The target is ubiquitin-like protein 4A from Xenopus tropicalis.

Target sequence: MQLTVKALKGKEANIQVSEGDTVLAVKRLVEEKLKVPVSQQRLLFRGKALADEHCLAHYSIGPGSRLNLMVKEQVAPEGHSGGNTAWKSLSVILRKHFSPTDAERVLEYVQKDYERSLSLLSLDDIERLATRILHPQYSEATDLGFLD

Starting binder: GISPAGRRELRRVIHDVYVFNLVNVMHVRIRELIIEMYAVINEDPELFRQEARRVEHLLRLNRDIIRQNPQNISGAQVRRHRELRREFRRVLAQ

In silico complex, binder last:
Amino acid sequence: MQLTVKALKGKEANIQVSEGDTVLAVKRLVEEKLKVPVSQQRLLFRGKALADEHCLAHYSIGPGSRLNLMVKEQVAPEGHSGGNTAWKSLSVILRKHFSPTDAERVLEYVQKDYERSLSLLSLDDIERLATRILHPQYSEATDLGFLD
Amino acid sequence: GISPAGRRELRRVIHDVYVFNLVNVMHVRIRELIIEMYAVINEDPELFRQEARRVEHLLRLNRDIIRQNPQNISGAQVRRHRELRREFRRVLAQ
Repeated sequence: MQLTVKALKGKEANIQVSEGDTVLAVKRLVEEKLKVPVSQQRLLFRGKALADEHCLAHYSIGPGSRLNLMVKEQVAPEGHSGGNTAWKSLSVILRKHFSPTDAERVLEYVQKDYERSLSLLSLDDIERLATRILHPQYSEATDLGFLD
Repeated sequence: GISPAGRRELRRVIHDVYVFNLVNVMHVRIRELIIEMYAVINEDPELFRQEARRVEHLLRLNRDIIRQNPQNISGAQVRRHRELRREFRRVLAQ
């Protein structure tokens, strides 16, 4: 079946798919046709964001359906490696407790883990976390399990 | 190990890092929603309104986080917040 994928401010592409194809397979075809990396794609159908692991039939996508393509903006670090006082403070504290090599490894782990984890959060998760920052809890909320 | 005082200091710094990065993620997601609002304004009015409510809420949360955490927020993040507010108003005026 043929689908139309419309990019914001961009070209449309017609793609040939089967209703049993996954959303991920569709994203790979879109990458080939519209040159948008799969990791940067957000596909929508009738206002619903499509999850990579589901097939098109799961969303009732039929012949001639139109999908909207949104291109995700990567979280652009403004000086993650050195422009944030909090990151510098974390580096200082880690060096107090670990060898220079181990402190650097822990810092890299935390940076990658936070960037990856935060980039995967849903909008509901983001709203919940922002609300928690504005209304701090009595107990410790920070997970330090990576020190174990 | 880390001393109890060291753990408390580490928790505070990790919280500050968390706040800084969450603001950046919020900015990316707000921008994505505004772009989607432009795309759906004439195709799916219900989604447009749903996303507008979501952007408005995220902008309020982001404003409040910036106000309560001035030591952890860069001038660039403040400027980005203002830019996103302006762009949101533009898409609503469409």

All structures and binding outcomes here are predictions from a modelled interface, not measurements.

## Step 1: N72→A

The N72→A variant was predicted to bind slightly more strongly than the starting binder and became the parent, the design on which further swaps were made. Neither side chain at this loop position held a steady contact with the target, so the contacts do not explain the gain.

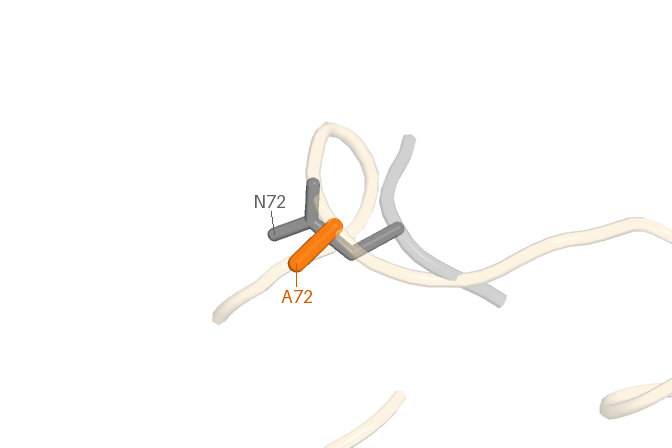
N72→A, with the old side chain gray and the new one orange; target residues, otherwise blue, are too distant to appear. These views use one predicted model apiece and draw its polar contacts as dashes; some don't hold up in repeat predictions, and the text doesn't count them.

## Step 2: R29→M

Against the parent, R29→M lost on predicted affinity. In helix 1, the arginine had rested against target L123 and I126 and hydrogen-bonded to the backbone of target L121. Methionine kept the packing, but its side chain cannot donate that bond, a likely reason for the loss.

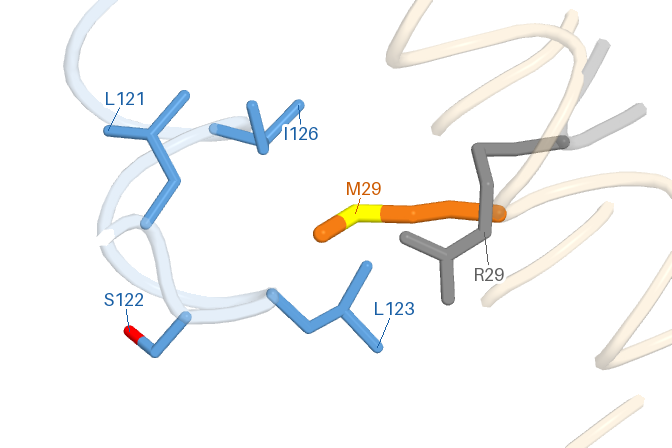
R29→M beside target L121, S122, L123 and I126.

## Step 3: V13→Y

The binder bearing V13→Y was expected to stick less well than the parent. This helix 1 valine nestled among target S89, L90 and I93, whereas tyrosine reached only I93. The ring was probably too large to sit so close to the target helix.

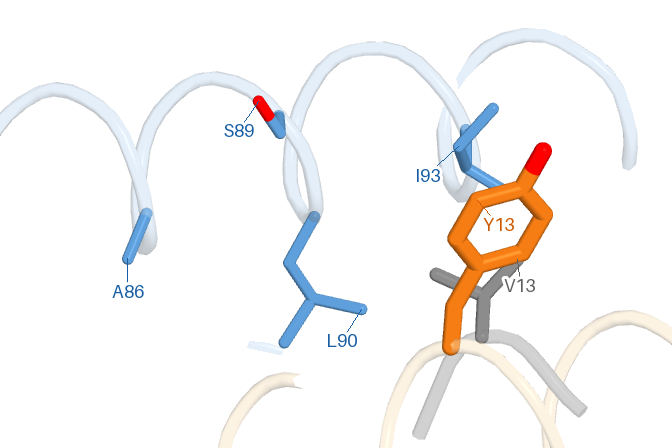
V13→Y with target A86, S89, L90 and I93.

## Step 4: D64→I

Modelling placed D64→I below the parent. Both side chains touched target L134 from helix 2, so the more hydrophobic residue found no new partner. Elsewhere, binder E9 lost its salt bridge to target K96 and binder R29 its backbone hydrogen bond, so the cost may have been indirect.

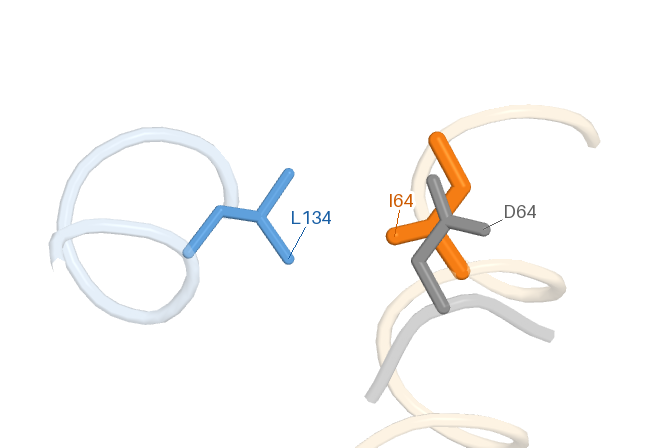
D64→I next to target L134.

## Step 5: R11→E + V25→Y

The R11→E + V25→Y variant was predicted to bind about as strongly as the parent and was not kept. In helix 1, glutamate gave up the arginine's contact with target L144. Tyrosine retained target L118 and I126 and added packing and a backbone hydrogen bond at target S119. A loss and a gain may have cancelled, but neither swap was tried alone.

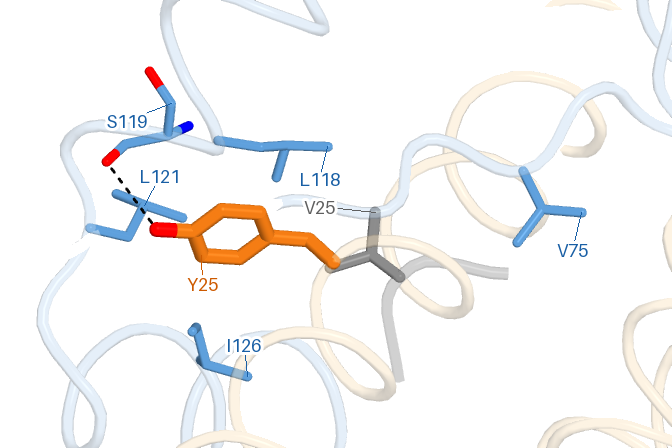
V25→Y among target V75, L118, S119, L121 and I126.

## Step 6: I14→L + H57→R

I14→L + H57→R won on predicted affinity and became the new parent. In helix 1, position 14 traded target T142 for L90 and F146, more hydrophobic company for an aliphatic side chain. In helix 2, arginine kept the histidine's packing against target E127 and added a salt bridge to it. Either swap, or both, could account for the gain.

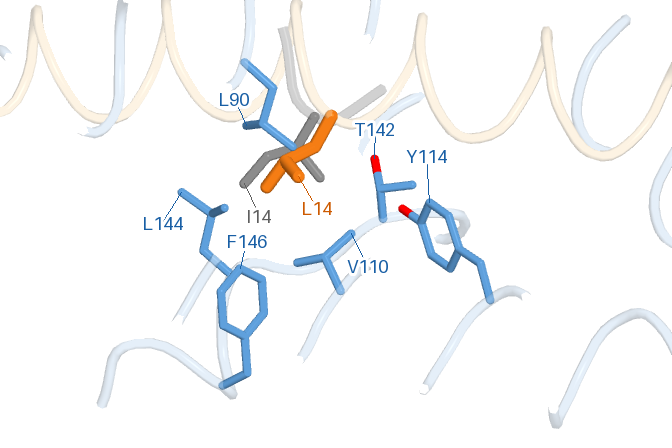
I14→L with target L90, V110, Y114, T142, L144 and F146.

## Step 7: I2→L

With I2→L, the binder was expected to hold the target slightly less well than the parent did. In the binder's N-terminal loop, isoleucine had touched target H97 and F98, while leucine met only H97. Moving the side chain's branch point may have spoiled the fit against F98.

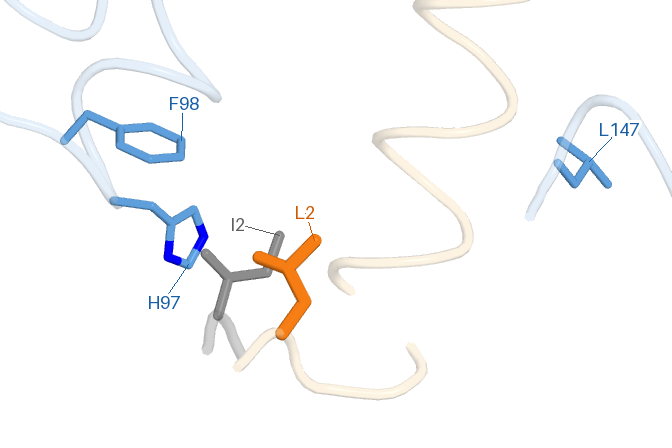
I2→L near target H97, F98 and L147.

## Step 8: A39→F

The prediction put A39→F slightly above the parent, and the swap was carried forward. Alanine had made no lasting contact from this part of helix 1. Phenylalanine reached target L8, L44, N68, L69 and M70, a largely hydrophobic patch formed by strands and a loop. Covering that surface plausibly supplied the small gain.

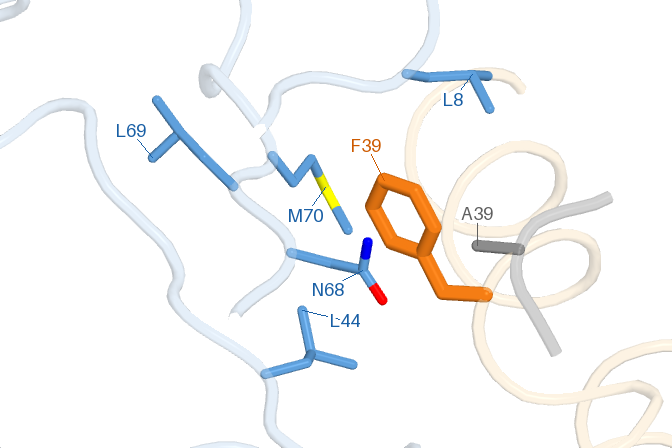
A39→F against target L8, L44, N68, L69 and M70.

## Step 9: E9→D + V17→A

The E9→D + V17→A variant was computed to bind less strongly than the parent. Both swaps shortened helix 1 side chains. Aspartate only grazed target I93, where glutamate had packed, and alanine kept just W87 of the valine's target partners A86, W87, L90 and Y114. Lost packing is the likely cause, though each swap's share is unknown.

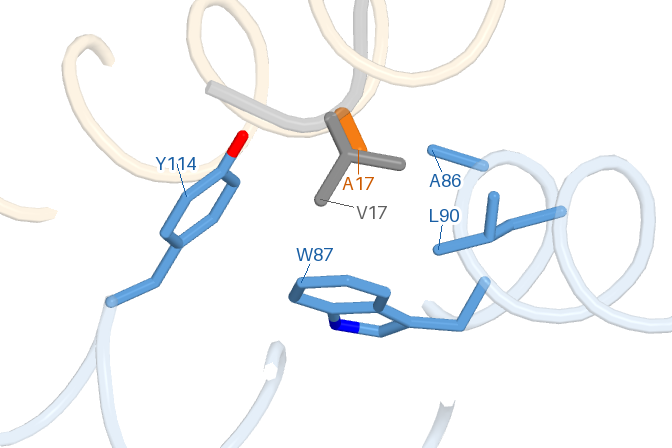
V17→A with target A86, W87, L90 and Y114.

## Step 10: H15→K + Q68→L

Against the parent, H15→K + Q68→L lost heavily on predicted affinity. Binder H15, in helix 1, had no stable target partner, and Q68, in helix 2, lay against target L134. The variant could not be placed on the target with confidence, leaving no reliable contacts to explain the drop.

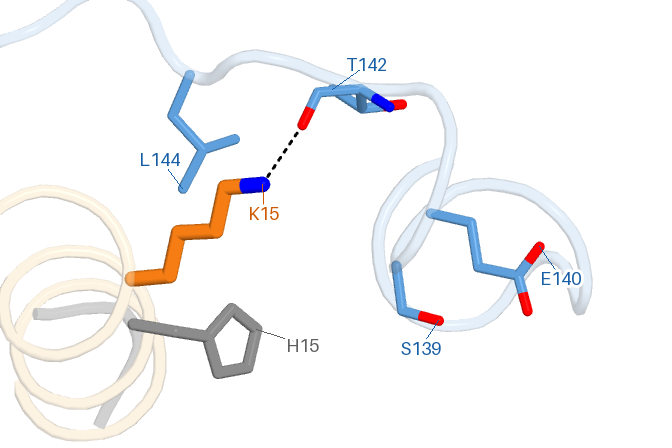
H15→K near target S139, E140, T142 and L144.

## Step 11: E32→N

The binder carrying E32→N was predicted to stick less well than the parent. From helix 1, glutamate had touched target M70 and hydrogen-bonded to the backbone of target E73. Asparagine kept only the M70 contact, suggesting that the shorter, neutral side chain could not reach that backbone.

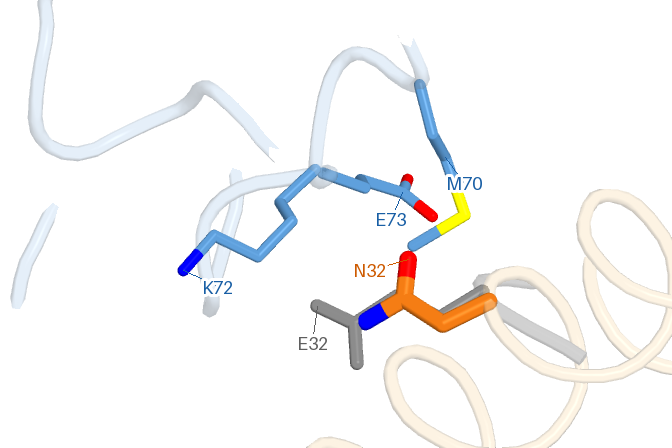
E32→N beside target M70, K72 and E73.

## Step 12: L61→Q

Modelling placed L61→Q roughly level with the parent, and leucine stayed. It had packed from helix 2 against target E127 and A130. Glutamine touched target A130 and L134 and hydrogen-bonded to T131 and the E127 backbone. The new bonds may only have repaid the cost of taking an amide out of water.

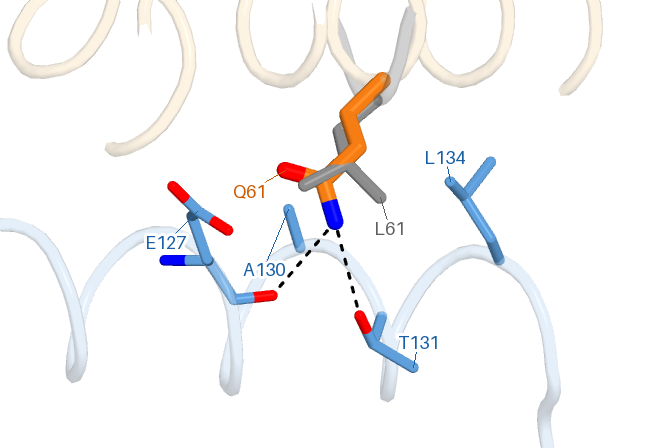
L61→Q with target E127, A130, T131 and L134.

## Step 13: V40→Y

The V40→Y variant was predicted to bind more weakly than the parent. Both side chains met target G47 from helix 1, and tyrosine added a hydrogen bond to its backbone. However, binder L10 lost target L144 and binder L22 lost target A130, so accommodating the ring may have disturbed packing further along the helix.

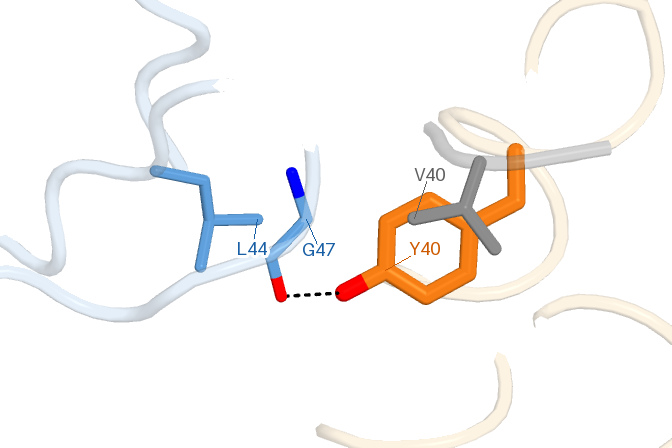
V40→Y beside target L44 and G47.

## Step 14: R11→M + Q68→F

R11→M + Q68→F lost to the parent by a wide margin in predicted affinity. Methionine in helix 1 kept target L144 and added F146, while phenylalanine in helix 2 kept target L134 and added I133. These local gains do not explain the drop, although binder I2 and L10 both lost packing. Step 10 had also put a hydrophobic residue at position 68, which casts suspicion on that change without isolating it.

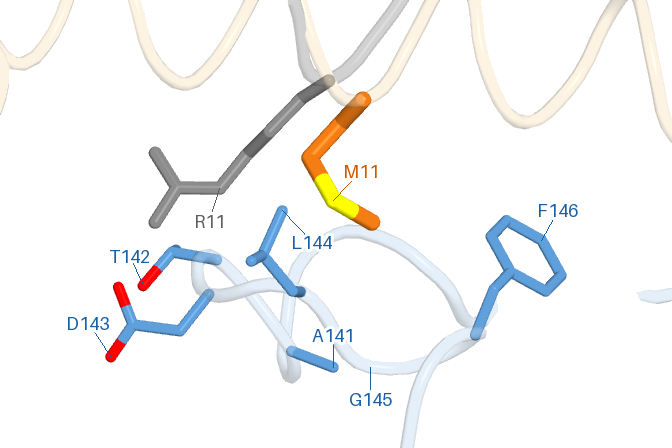
R11→M alongside target residues A141 through F146.

## Step 15: I2→L

The binder bearing I2→L, this time with F39 present, was expected to stick about as well as the parent and was not kept. In the loop, leucine again touched only target H97, whereas isoleucine also reached F98 and L147. Together with step 7, this suggests that those extra contacts were worth little.

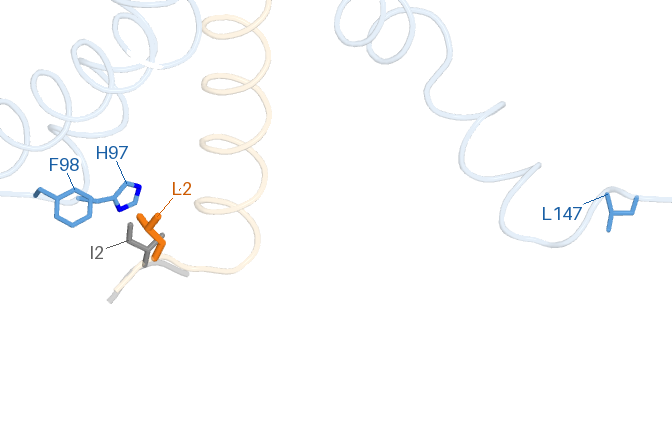
I2→L with target H97, F98 and L147.

## Step 16: L58→H

The prediction ranked L58→H below the parent. In helix 2, leucine had touched only target E127. Histidine hydrogen-bonded to that residue and also reached target L123 and I126. Burying a polar ring against hydrophobic side chains may have outweighed those additions, and binder I2 and L10 lost contacts as well.

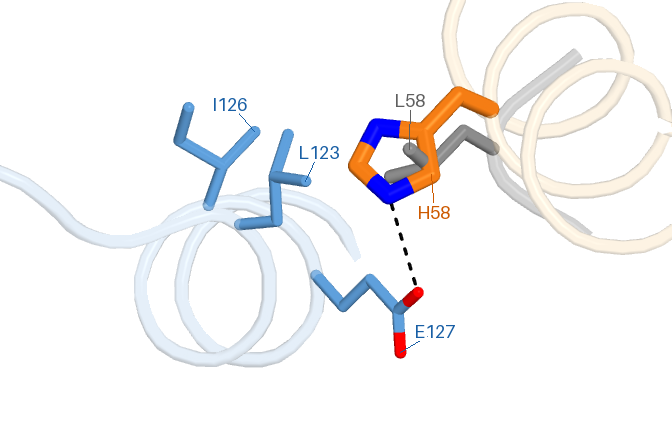
L58→H beside target L123, I126 and E127.

## Step 17: H15→K + V28→R

The H15→K + V28→R variant was computed to bind less strongly than the parent. In helix 1, neither histidine nor lysine at position 15 engaged the target steadily. Arginine at 28 kept target E73, without forming a salt bridge, and lost the valine's contact with target V75. That hydrophobic contact may have mattered, but H15→K appeared in two losing pairs and cannot be cleared.

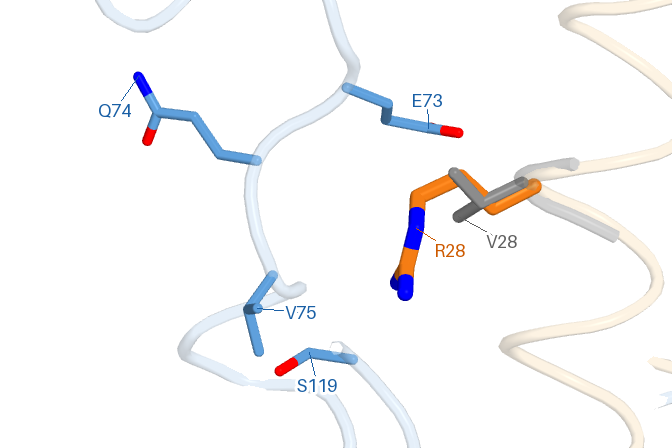
V28→R with target E73, Q74, V75 and S119.

## What the target wants from a binder

The best design overall came from step 8 and carried I14→L + A39→F + H57→R + N72→A. It was predicted to bind far better than the start, with moderate confidence in the modelled interface.

Final binder: GISPAGRRELRRVLHDVYVFNLVNVMHVRIRELIIEMYFVINEDPELFRQEARRVERLLRLNRDIIRQNPQAISGAQVRRHRELRREFRRVLAQ

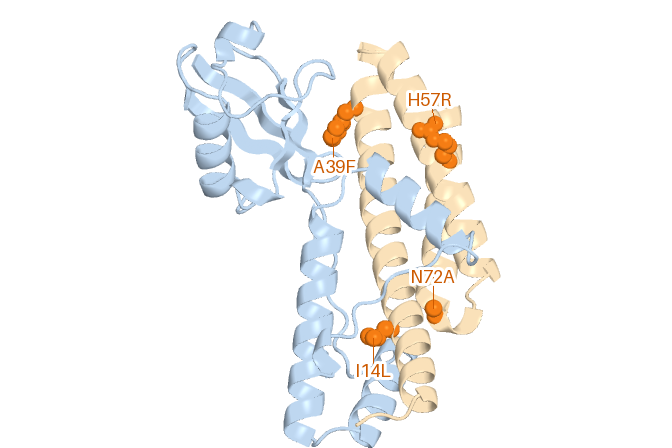
The final complex, with the target pale blue, the binder pale orange and the side chains that differ from the start as orange spheres.

The predictions favor a long, largely hydrophobic face on binder helix 1. They support compact valines at 13 and 17 against the target helix around L90, valines at 28 and 40, and an aromatic ring at 39 over target L8, L44 and M70. Leucine at 14, near target L90 and F146, was favored jointly with arginine at 57, which pairs with target E127 from helix 2. The evidence for 17 and 28 also comes from paired swaps.

They also favor long, charged side chains that reach the target backbone, as binder R29 and E32 did. On helix 2, they support keeping L58, D64 and, less certainly, Q68. Binder position 61 accepted glutamine, and position 2 took leucine at little or no predicted cost.

The predictions argue against tyrosine at 13 or 40, histidine at 58, shortening 32 or the 9 and 17 pair, and the hydrophobic replacements tried at 29, 64 and possibly 68. Extra local contacts alone were a poor guide, since several variants gained them with no rise in predicted affinity.